The target was the HTH crp-type domain of the anaerobic regulatory protein from Aggregatibacter actinomycetemcomitans.

Target sequence: MNAEERLAAFIYNLSQRYSARGFSAREFRLTMTRGDIGNYLGLTVETISRLLGRFQKLGVLSVQGKYITINNMA

Starting antibody Fv, numbered sequentially along each chain: VH: QVQLVQSGAEVKKPGASVKVSCKASGYNFKFYLINWMRQAPGQGLEWMGWILHIFGSRKYADKFQGRVTFTLDTSISTAYMELSRLRSDDTAVYYCARSTFDDLSFDYWGQGTLVTVSS VL: DVVMTQSPLSLPVTLGQPASISCRSSQSLVDSGGDTDLHWYLQKPGQSPQLLIYKASNRASGVPDRFSGSGSGTDFTLKISRVEAEDVGVYYCMQTVDQHYTFGQGTKLEIK

Folding the sequences together gives this model.
């Protein structure tokens, strides 16, 4: 999987883990830093920040501080 | 080898609906946007919107909001575009195209589907 | 909406000569990440469009190096250093700077 696939899958899987625990699948707290996510996925902080910016530009995600919202979930 | 194969030409009457399919192969379908465009005879390209599998996200161009619906059948890697309340000026070739998050350009296109709306 | 204006709309060219197509946007196409969100497509007669240039200046895979893109901000140019018969078709610019994508009107390149 390439960088954008790995990050998208990471966010989706995290959303599913929150949902499985009875929390929101749509809006959740990201406890890992961008450095932590980078170490986990084999990506640089710069790459992660760039890709999150692209998801926000598309309107698919909203990122505010450590909170992620997945927008337009059907 | 990335490929997008669309359904065949359709002839419809005003007021009807049409559903065009776009079957994807050769890549991880869930991680890429499918964009829909149309091109009226002798005219330019017009973007209609996109659908994204992994987050269940859709975007519709304002002009088509309320008349167009994008859906997926993920078991067969297929995207659908349904346009309702057809008018004669909806006569066009309809295209699907793939894009990535990285550059948002449309790197692979389907072959196009002619939809003719005539009374 | 971002308005994309191409010129010329019709471009007759002699084989082997250079060609230049202009695309102008109603607002800057530089996004918050510093990328220029302008792309070029060629639609050959009877075919689907194909990607030529992405993000203003990057050639897509398999595109000959006689094609080049340049510009930033609101003014963009596609150049063909030596036109070949296979270059005939309609060229479109498209912006993806915002969430509503728009195309230019198209430039029809013909061999005269």
């Amino acid at each position: 999987m390439n960088a954008e696939e790995r990050l998208a899958a990471f966010i989706y899987n995290l959303s599913q883990r929150y949902s499985a625990r009875g929390f929101s699948a749509r809006e959740f707290r990201l406890t890992m830093t961008r450095g932590d996510i980078g170490n986990y996925l084999g990506l640089t902080v710069e790459t992660i920040s760039r890709l999150l910016g692209r998801f926000q530009k598309l309107g698919v995600l909203s990122v505010q501080g450590k909170y992620i919202t997945i927008n337009n979930m059907a | 080898q990335v490929q997008l194969v669309q359904s065949g030409a359709e002839v419809k009457k005003p007021g009807a609906s049409v559903k065009v399919s776009c079957k994807a192969s050769g890549y991880n379908f869930k991680f890429y946007l499918i964009n829909w465009m149309r091109q009226a005879p002798g005219q330019g390209l017009e973007w209609m919107g996109w659908i994204l599998h992994i987050f269940g996200s859709r975007k519709y161009a304002d002009k088509f909001q309320g008349r167009v619906t994008f859906t997926l059948d993920t078991s067969i890697s297929t995207a659908y575009m349904e346009l309702s309340r057809l008018r004669s000026d909806d006569t066009a070739v309809y295209y699907c195209a793939r894009s990535t998050f990285d550059d948002l350009s449309f790197d692979y296109w389907g072959q196009g589907t002619l939809v003719t709306v005539s009374s | 909406d971002v308005v994309m204006t191409q010129s010329p709309l019709s471009l007759p060219v002699t084989l082997g000569q250079p060609a230049s197509i202009s695309c102008r946007s109603s607002q800057s196409l530089v996004d918050s990440g510093g990328d220029t969100d302008l792309h070029w497509y060629l639609q050959k007669p009877g075919q689907s469009p194909q990607l030529l240039i992405y993000k203003a200046s990057n050639r897509a895979s398999g595109v000959p190096d006689r094609f080049s893109g340049s510009g930033s901000g609101t003014d963009f140019t596609l150049k063909i250093s030596r036109v070949e018969a296979e270059d005939v078709g309609v060229y479109y610019c498209m912006q993806t700077v915002d969430q509503h994508y728009t195309f230019g009107q198209g430039t029809k390149l013909e061999i005269k």

All structures and binding effects here were computed, and confirming them would take experiments.

## Candidate 1

Heavy Asp102Glu/light Gln99Phe was a poorer predicted binder than the starting design. In CDR-H3, the longer Glu102 kept a salt bridge to target Arg50, lost the one to Arg54 and lay near the like-charged Glu4. In CDR-L3, Phe99 rested against target Lys57, Leu58 and Gly59 but could not replace glutamine's hydrogen bond to the Lys57 backbone. Either edit might have contributed, and the start remained the running best.

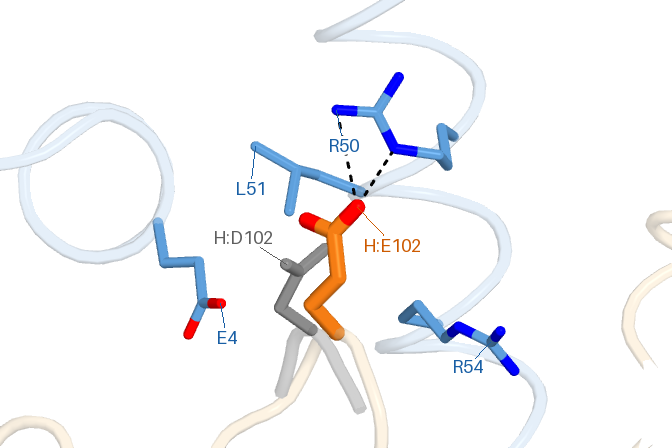
Heavy Asp102Glu near target Glu4, Arg50 and Arg54, with the old side chain gray, the new one orange and target residues blue. These views use one predicted model apiece and draw its polar contacts as dashes; a bond that most other predictions lack is treated as absent in the text.

## Candidate 2

Heavy Gly56Asp/Ser57Val left predicted binding about the same and was not kept. In CDR-H2, Asp56 preserved glycine's backbone hydrogen bond with target Ala74, a bond that needs no side chain. Val57 fitted against target Val60, Asn72 and Met73 more closely than serine had, but the added contact brought no evident net benefit.

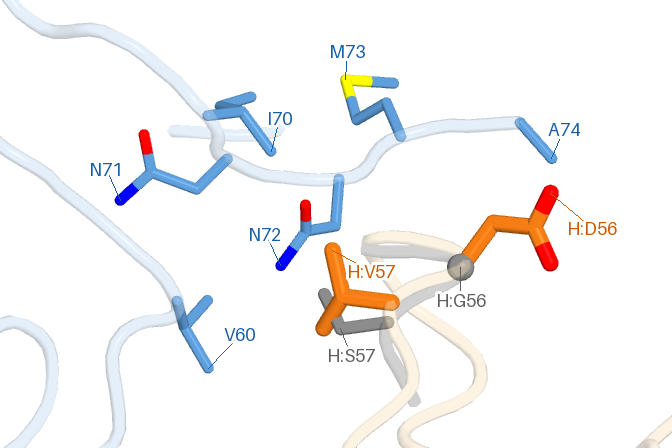
Heavy Gly56Asp/Ser57Val beside target Val60 and Ile70 through Ala74.

## Candidate 3

Light Asp37Gln/Tyr101Val ranked lower than the running best and was dropped. Neutral Gln37 in CDR-L1 gave up aspartate's salt bridge to target Lys57, while Val101 in CDR-L3 lost tyrosine's faint contact with target Leu58. The missing charge pair was a plausible cause, although the edits were not tested separately.

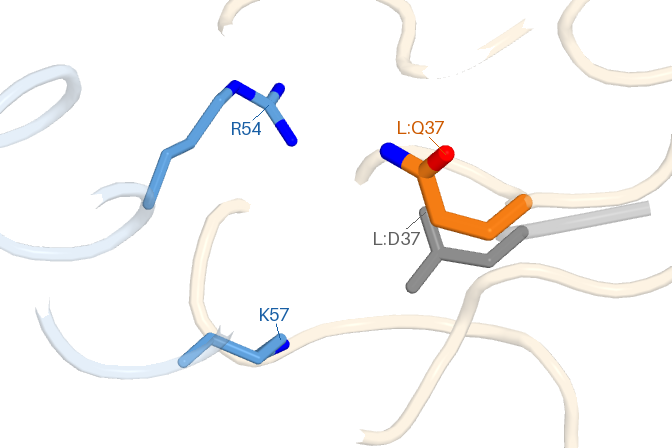
Light Asp37Gln with target Arg54 and Lys57.

## Candidate 4

Heavy Asn28Arg/Lys30Arg outperformed the start in silico and became the running best. In CDR-H1, Asn28 had only grazed target Glu5, whereas Arg28 formed a salt bridge with it and lay against Met1. Heavy Arg30 brushed target Tyr12, where lysine had made no lasting contact. Arginine's reach and positive charge probably suited the acidic target Glu5, though the gain belonged to the pair.

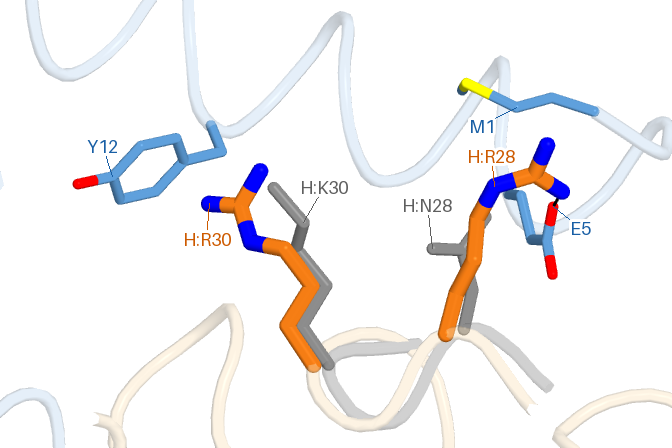
Heavy Asn28Arg/Lys30Arg with target Met1, Glu5 and Tyr12.

## Candidate 5

Predicted binding was much weaker with heavy Phe31Arg/Leu33Trp/Arg58Ser, which was discarded. Phe31 in CDR-H1 had covered Glu5, Ala8 and Ala9 on a target helix, but Arg31 only skimmed target Asn2. Heavy Trp33 still met target Leu58, and heavy position 58 stayed peripheral. Alanines offer a nonpolar surface better suited to a ring than to a charged group, making the loss of heavy Phe31 the leading suspect.

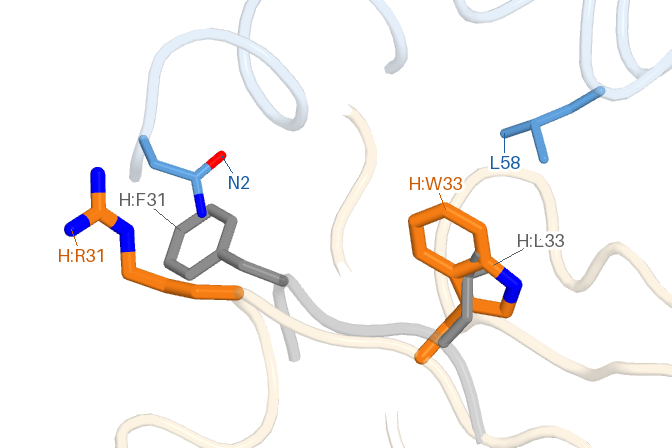
Heavy Phe31Arg/Leu33Trp near target Asn2 and Leu58, with the old binder laid onto the new pose.

## Candidate 6

Heavy Leu52Ile/light Gln99Tyr was expected to reduce affinity, so the running best stood. Ile52 in CDR-H2 lost leucine's contact with target Val60. Light Tyr99 made no lasting contact, whereas glutamine had touched target Lys57 and Leu58 and hydrogen-bonded to the Lys57 backbone. With losses at both sites, neither edit could be singled out.

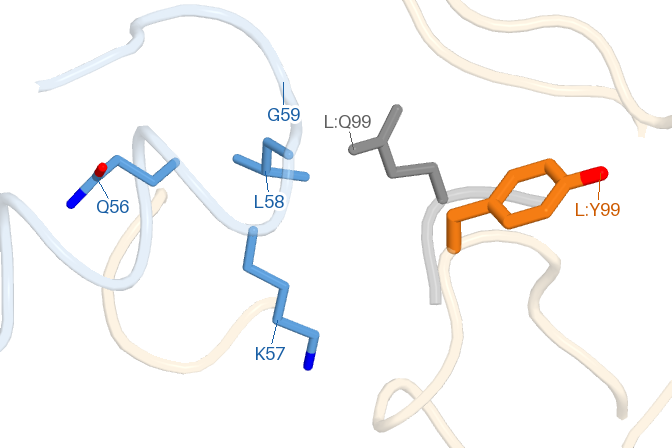
Light Gln99Tyr beside target Gln56 through Gly59.

## Candidate 7

Heavy Thr100Ser/Asp102Glu was a better predicted binder, and both CDR-H3 edits were carried forward. Ser100, like threonine, scarcely reached target Glu4. Heavy Glu102 kept the salt bridge to target Arg50 but lost the one to Arg54, along with a backbone hydrogen bond to Glu4, whose negative charge now lay close. These contacts did not explain the gain. Asp102Glu had also appeared in candidate 1, where a different partner edit and background gave the opposite outcome.

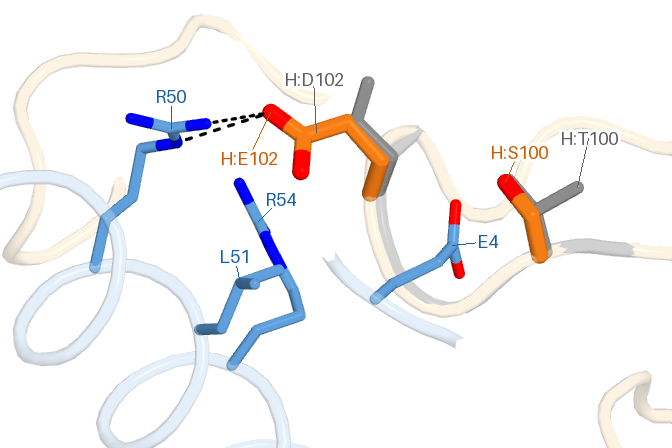
Heavy Thr100Ser/Asp102Glu with target Glu4, Arg50 and Arg54.

## Candidate 8

Heavy Leu33Phe/Gly56Asp ranked about level with the running best and was set aside. Phe33 in CDR-H1 retained contact with target Leu58 and added Val60, while heavy Asp56 gained a backbone hydrogen bond with target Ala74. Heavy Trp50, however, lost contact with target Leu58, so the larger ring may merely have redistributed the packing.

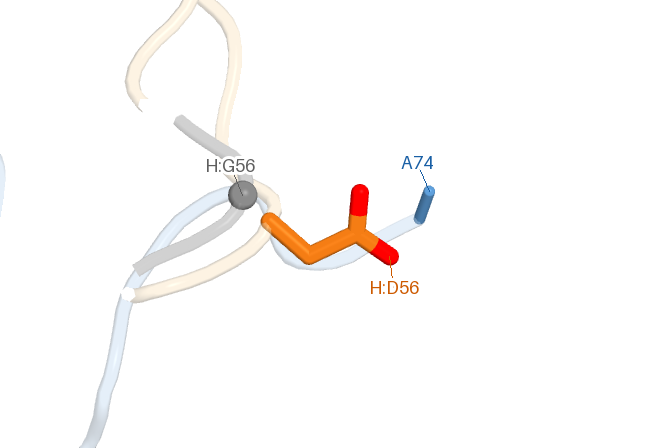
Heavy Gly56Asp beside target Ala74.

## Candidate 9

Heavy Phe31Val/Gly56Asp underperformed by a wide margin in silico and was not kept. Heavy Phe31 had spanned target Met1, Glu5, Ala8 and Ala9, but valine reached only Glu5. Heavy Asp56 met target Tyr12 and bonded to the Ala74 backbone. Because Gly56Asp had twice accompanied an unchanged ranking, the lost ring was the likelier cause, suggesting that position 31 needed breadth as well as hydrophobicity.

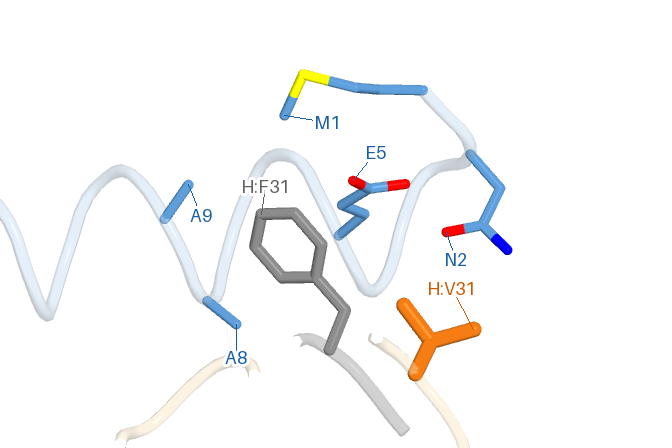
Heavy Phe31Val with target Met1, Glu5, Ala8 and Ala9.

## Candidate 10

Heavy Leu33Met/Trp50Met gave a far poorer predicted binder, leaving the running best unchanged. Heavy Met33 preserved contact with target Leu58. In CDR-H2, Trp50 had pressed against target Leu58 and Val60, which Met50 hardly reached. A thin, flexible side chain probably could not cover this hydrophobic patch as the rigid indole had.

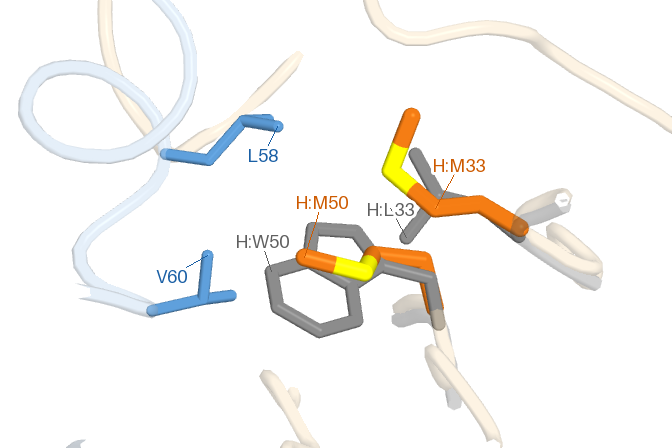
Heavy Leu33Met/Trp50Met with target Leu58 and Val60.

## Candidate 11

Heavy Phe55Val/light Asp37Glu ranked far lower and was discarded. Phe55 in CDR-H2 had nestled among target Ala8, Ile11, Tyr12, Val60 and Ile70, and valine retained only Ile70. Light Glu37 kept the salt bridge to target Lys57 and added one to Arg54. The extra charge pairing apparently could not compensate for vacating a largely nonpolar pocket.

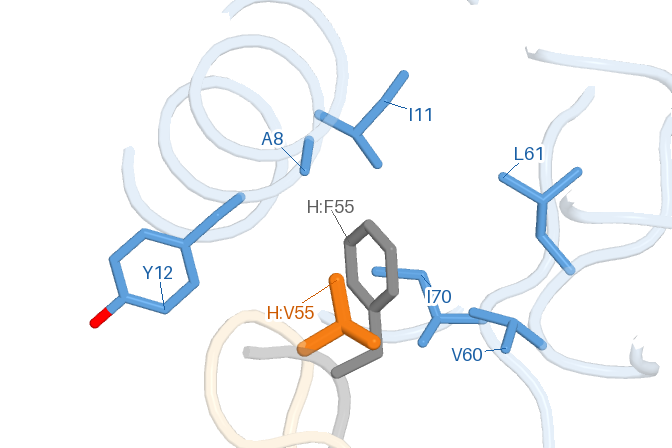
Heavy Phe55Val among target Ala8, Ile11, Tyr12, Val60, Leu61 and Ile70.

## Candidate 12

Heavy Leu52Ile/heavy Leu104Glu/light Gly33Gln was expected to enhance affinity and became the running best. In CDR-H3, Leu104 had leaned on target Lys57 and Leu58; glutamate kept the Leu58 contact and formed salt bridges with Arg54 and Lys57. In CDR-L1, where glycine had made no lasting contact, Gln33 lay along target Arg50 and hydrogen-bonded to its backbone and to Arg54.

Heavy Ile52 loosened its contact with target Val60, and light Asp31 lost its salt bridge to target Lys57. The new acidic and polar partners for this basic helix plausibly outweighed those losses, though no edit was isolated.

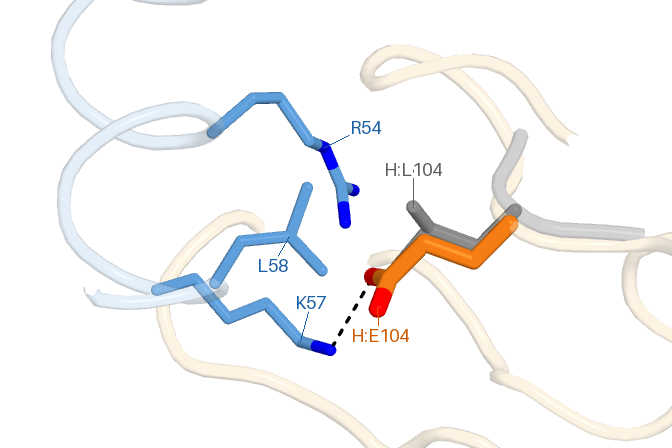
Heavy Leu104Glu with target Arg54, Lys57 and Leu58.

## Candidate 13

With heavy Tyr32Lys/light Gln99Phe, predicted binding was essentially unchanged, and neither edit was kept. Tyr32 in CDR-H1 had hydrogen-bonded to target Asn2 and Glu5, whereas lysine formed a salt bridge with Glu4. Light Phe99 lost glutamine's contacts with target Lys57 and Leu58. The new charge pair may have offset the losses, or the old contacts may have contributed little.

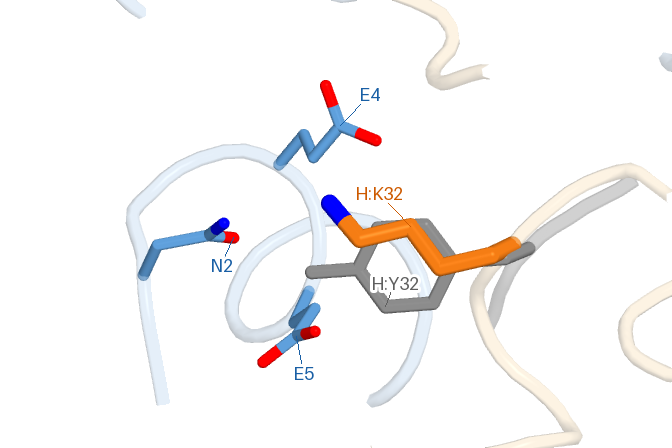
Heavy Tyr32Lys with target Asn2, Glu4 and Glu5.

## Candidate 14

Heavy Tyr32Leu/heavy Phe101Gln/light Lys55Trp greatly underperformed the running best in silico and was dropped. Phe101 in CDR-H3 had contacted target Phe55, Leu58 and Val60; glutamine left this hydrophobic cluster and hydrogen-bonded to Glu4 and Arg54. Heavy Leu32 and light Trp55 made no lasting target contact, although the latter removed a positive charge near target Arg54. Losing the heavy Phe101 ring was a plausible cause, but the binder also shifted on the target, making attribution uncertain.

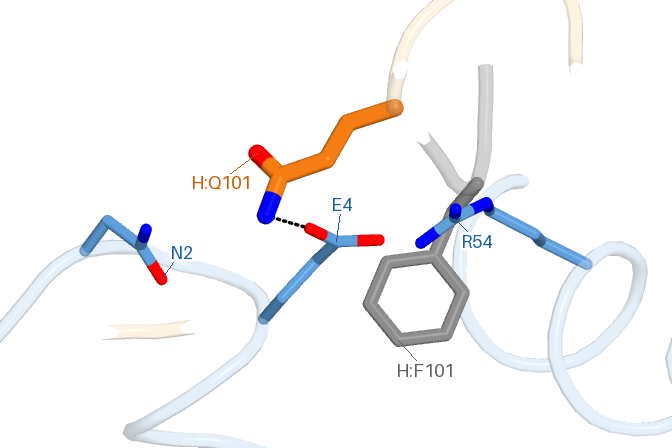
Heavy Phe101Gln near target Asn2, Glu4 and Arg54, with the old binder laid onto the new pose.

## Candidate 15

Heavy Tyr32Asn/light Asp98Glu was a comparable predicted binder and was not adopted. The shorter heavy Asn32 lost tyrosine's hydrogen bonds to target Asn2 and Glu5, again suggesting that they were dispensable. In CDR-L3, Asp98 had only brushed target Lys57, so little was forfeited when Glu98 made no lasting contact.

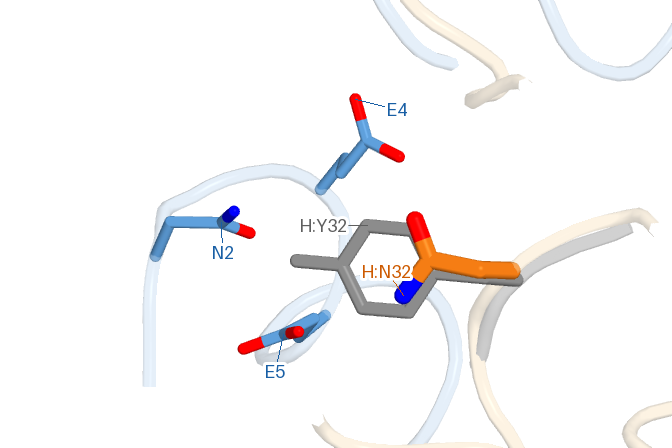
Heavy Tyr32Asn with target Asn2, Glu4 and Glu5.

## Candidate 16

Heavy Gly56Asp/light Gln99Phe roughly matched the running best in silico and did not replace it. Heavy Asp56, like glycine, stayed at the fringe near target Asn72 and Met73. Light Phe99 again lost the hydrogen bond to the target Lys57 backbone and the contact with Leu58, so neither appeared essential in this background.

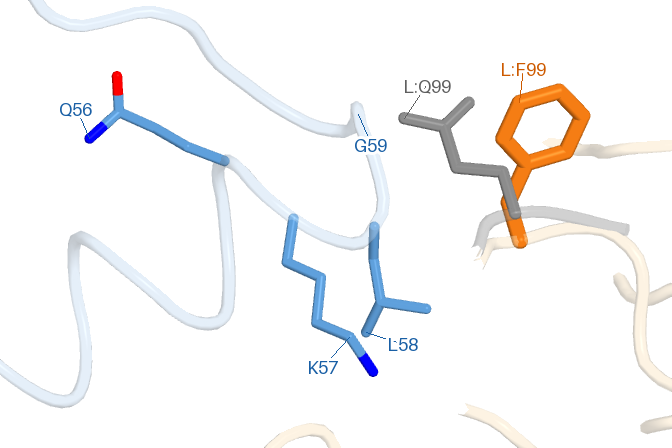
Light Gln99Phe beside target Gln56 through Gly59.

## Candidate 17

Heavy Tyr32Lys/Ile54Val was expected to leave affinity much as it was, and the running best stood. This time heavy Lys32 only skimmed target Asn2, Glu4 and Glu5, with no salt bridge to replace tyrosine's hydrogen bonds. Val54 in CDR-H2 retained isoleucine's contacts with target Ala8 and Tyr12, suggesting that a slightly smaller branched side chain sufficed.

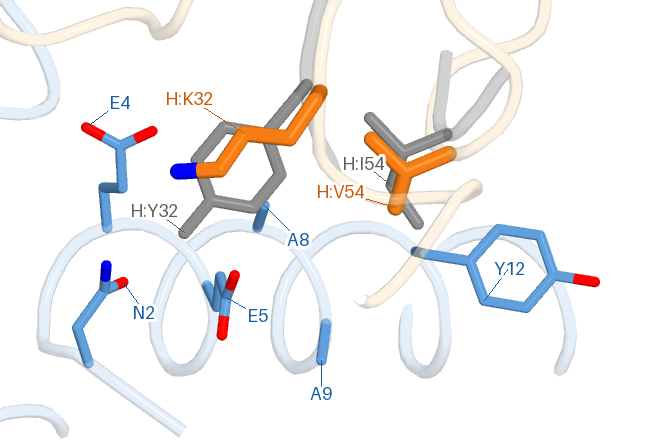
Heavy Tyr32Lys/Ile54Val with target Asn2, Glu4, Glu5, Ala8 and Tyr12.

## Candidate 18

Predicted binding was weaker for heavy Ile54Val/light Val97Ile/light Gln99Tyr, which was not kept. Heavy Val54 still met target Ala8 and Tyr12, and Ile97 in CDR-L3, like valine, only grazed target Lys57. Light Tyr99 touched target Leu58 but lacked the hydrogen bond to the Lys57 backbone. Phenylalanine had lost that bond without evident cost in candidates 13 and 16, so its absence did not fully explain the decline.

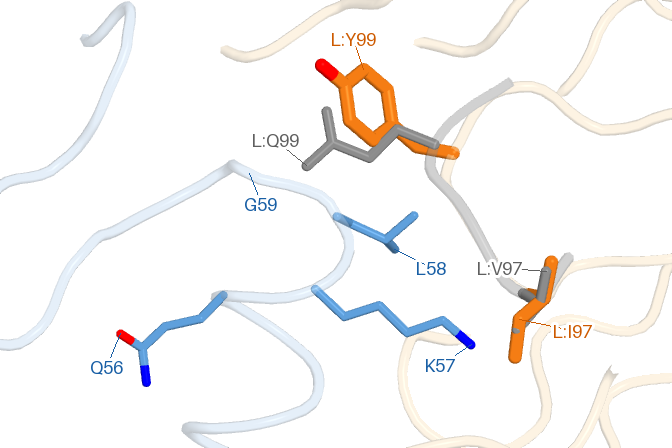
Light Val97Ile/Gln99Tyr beside target Gln56 through Gly59.

## The overall best

Candidate 12 was the overall best and a far better predicted binder than the start, with a confidently modelled interface. It carried heavy Asn28Arg/Lys30Arg/Leu52Ile/Thr100Ser/Asp102Glu/Leu104Glu and light Gly33Gln.

Final sequence: VH: QVQLVQSGAEVKKPGASVKVSCKASGYRFRFYLINWMRQAPGQGLEWMGWIIHIFGSRKYADKFQGRVTFTLDTSISTAYMELSRLRSDDTAVYYCARSSFEDESFDYWGQGTLVTVSS VL: DVVMTQSPLSLPVTLGQPASISCRSSQSLVDSQGDTDLHWYLQKPGQSPQLLIYKASNRASGVPDRFSGSGSGTDFTLKISRVEAEDVGVYYCMQTVDQHYTFGQGTKLEIK

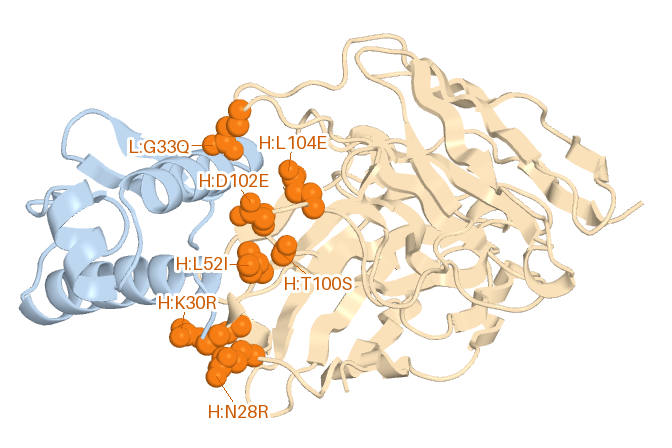
The whole final complex, with the target pale blue, the binder pale orange and side chains that differ from the start as orange spheres.

## What the predictions favored

The predictions favored large aromatic side chains on the target's nonpolar surfaces: heavy Phe31 over target Ala8 and Ala9, heavy Trp50 and Phe101 against target Leu58 and Val60, and heavy Phe55 among target Ala8, Ile11, Val60 and Ile70. Every candidate that replaced one of these rings ranked far lower, although each also carried other edits.

Around this core, they favored complementary charges and hydrogen bonds. Target Arg50, Arg54 and Lys57 were met by acidic heavy Glu102 and Glu104, acidic light Asp31, Asp35 and Asp37, and polar light Gln33. Target Glu5 paired with the long, basic heavy Arg28.

Heavy positions 32, 54 and 56 appeared more tolerant, and extra contacts alone did not ensure stronger predicted binding. The predictions argued most clearly against trading the core rings for smaller or polar side chains and, less firmly, against neutralizing light Asp37 or placing tyrosine at light position 99.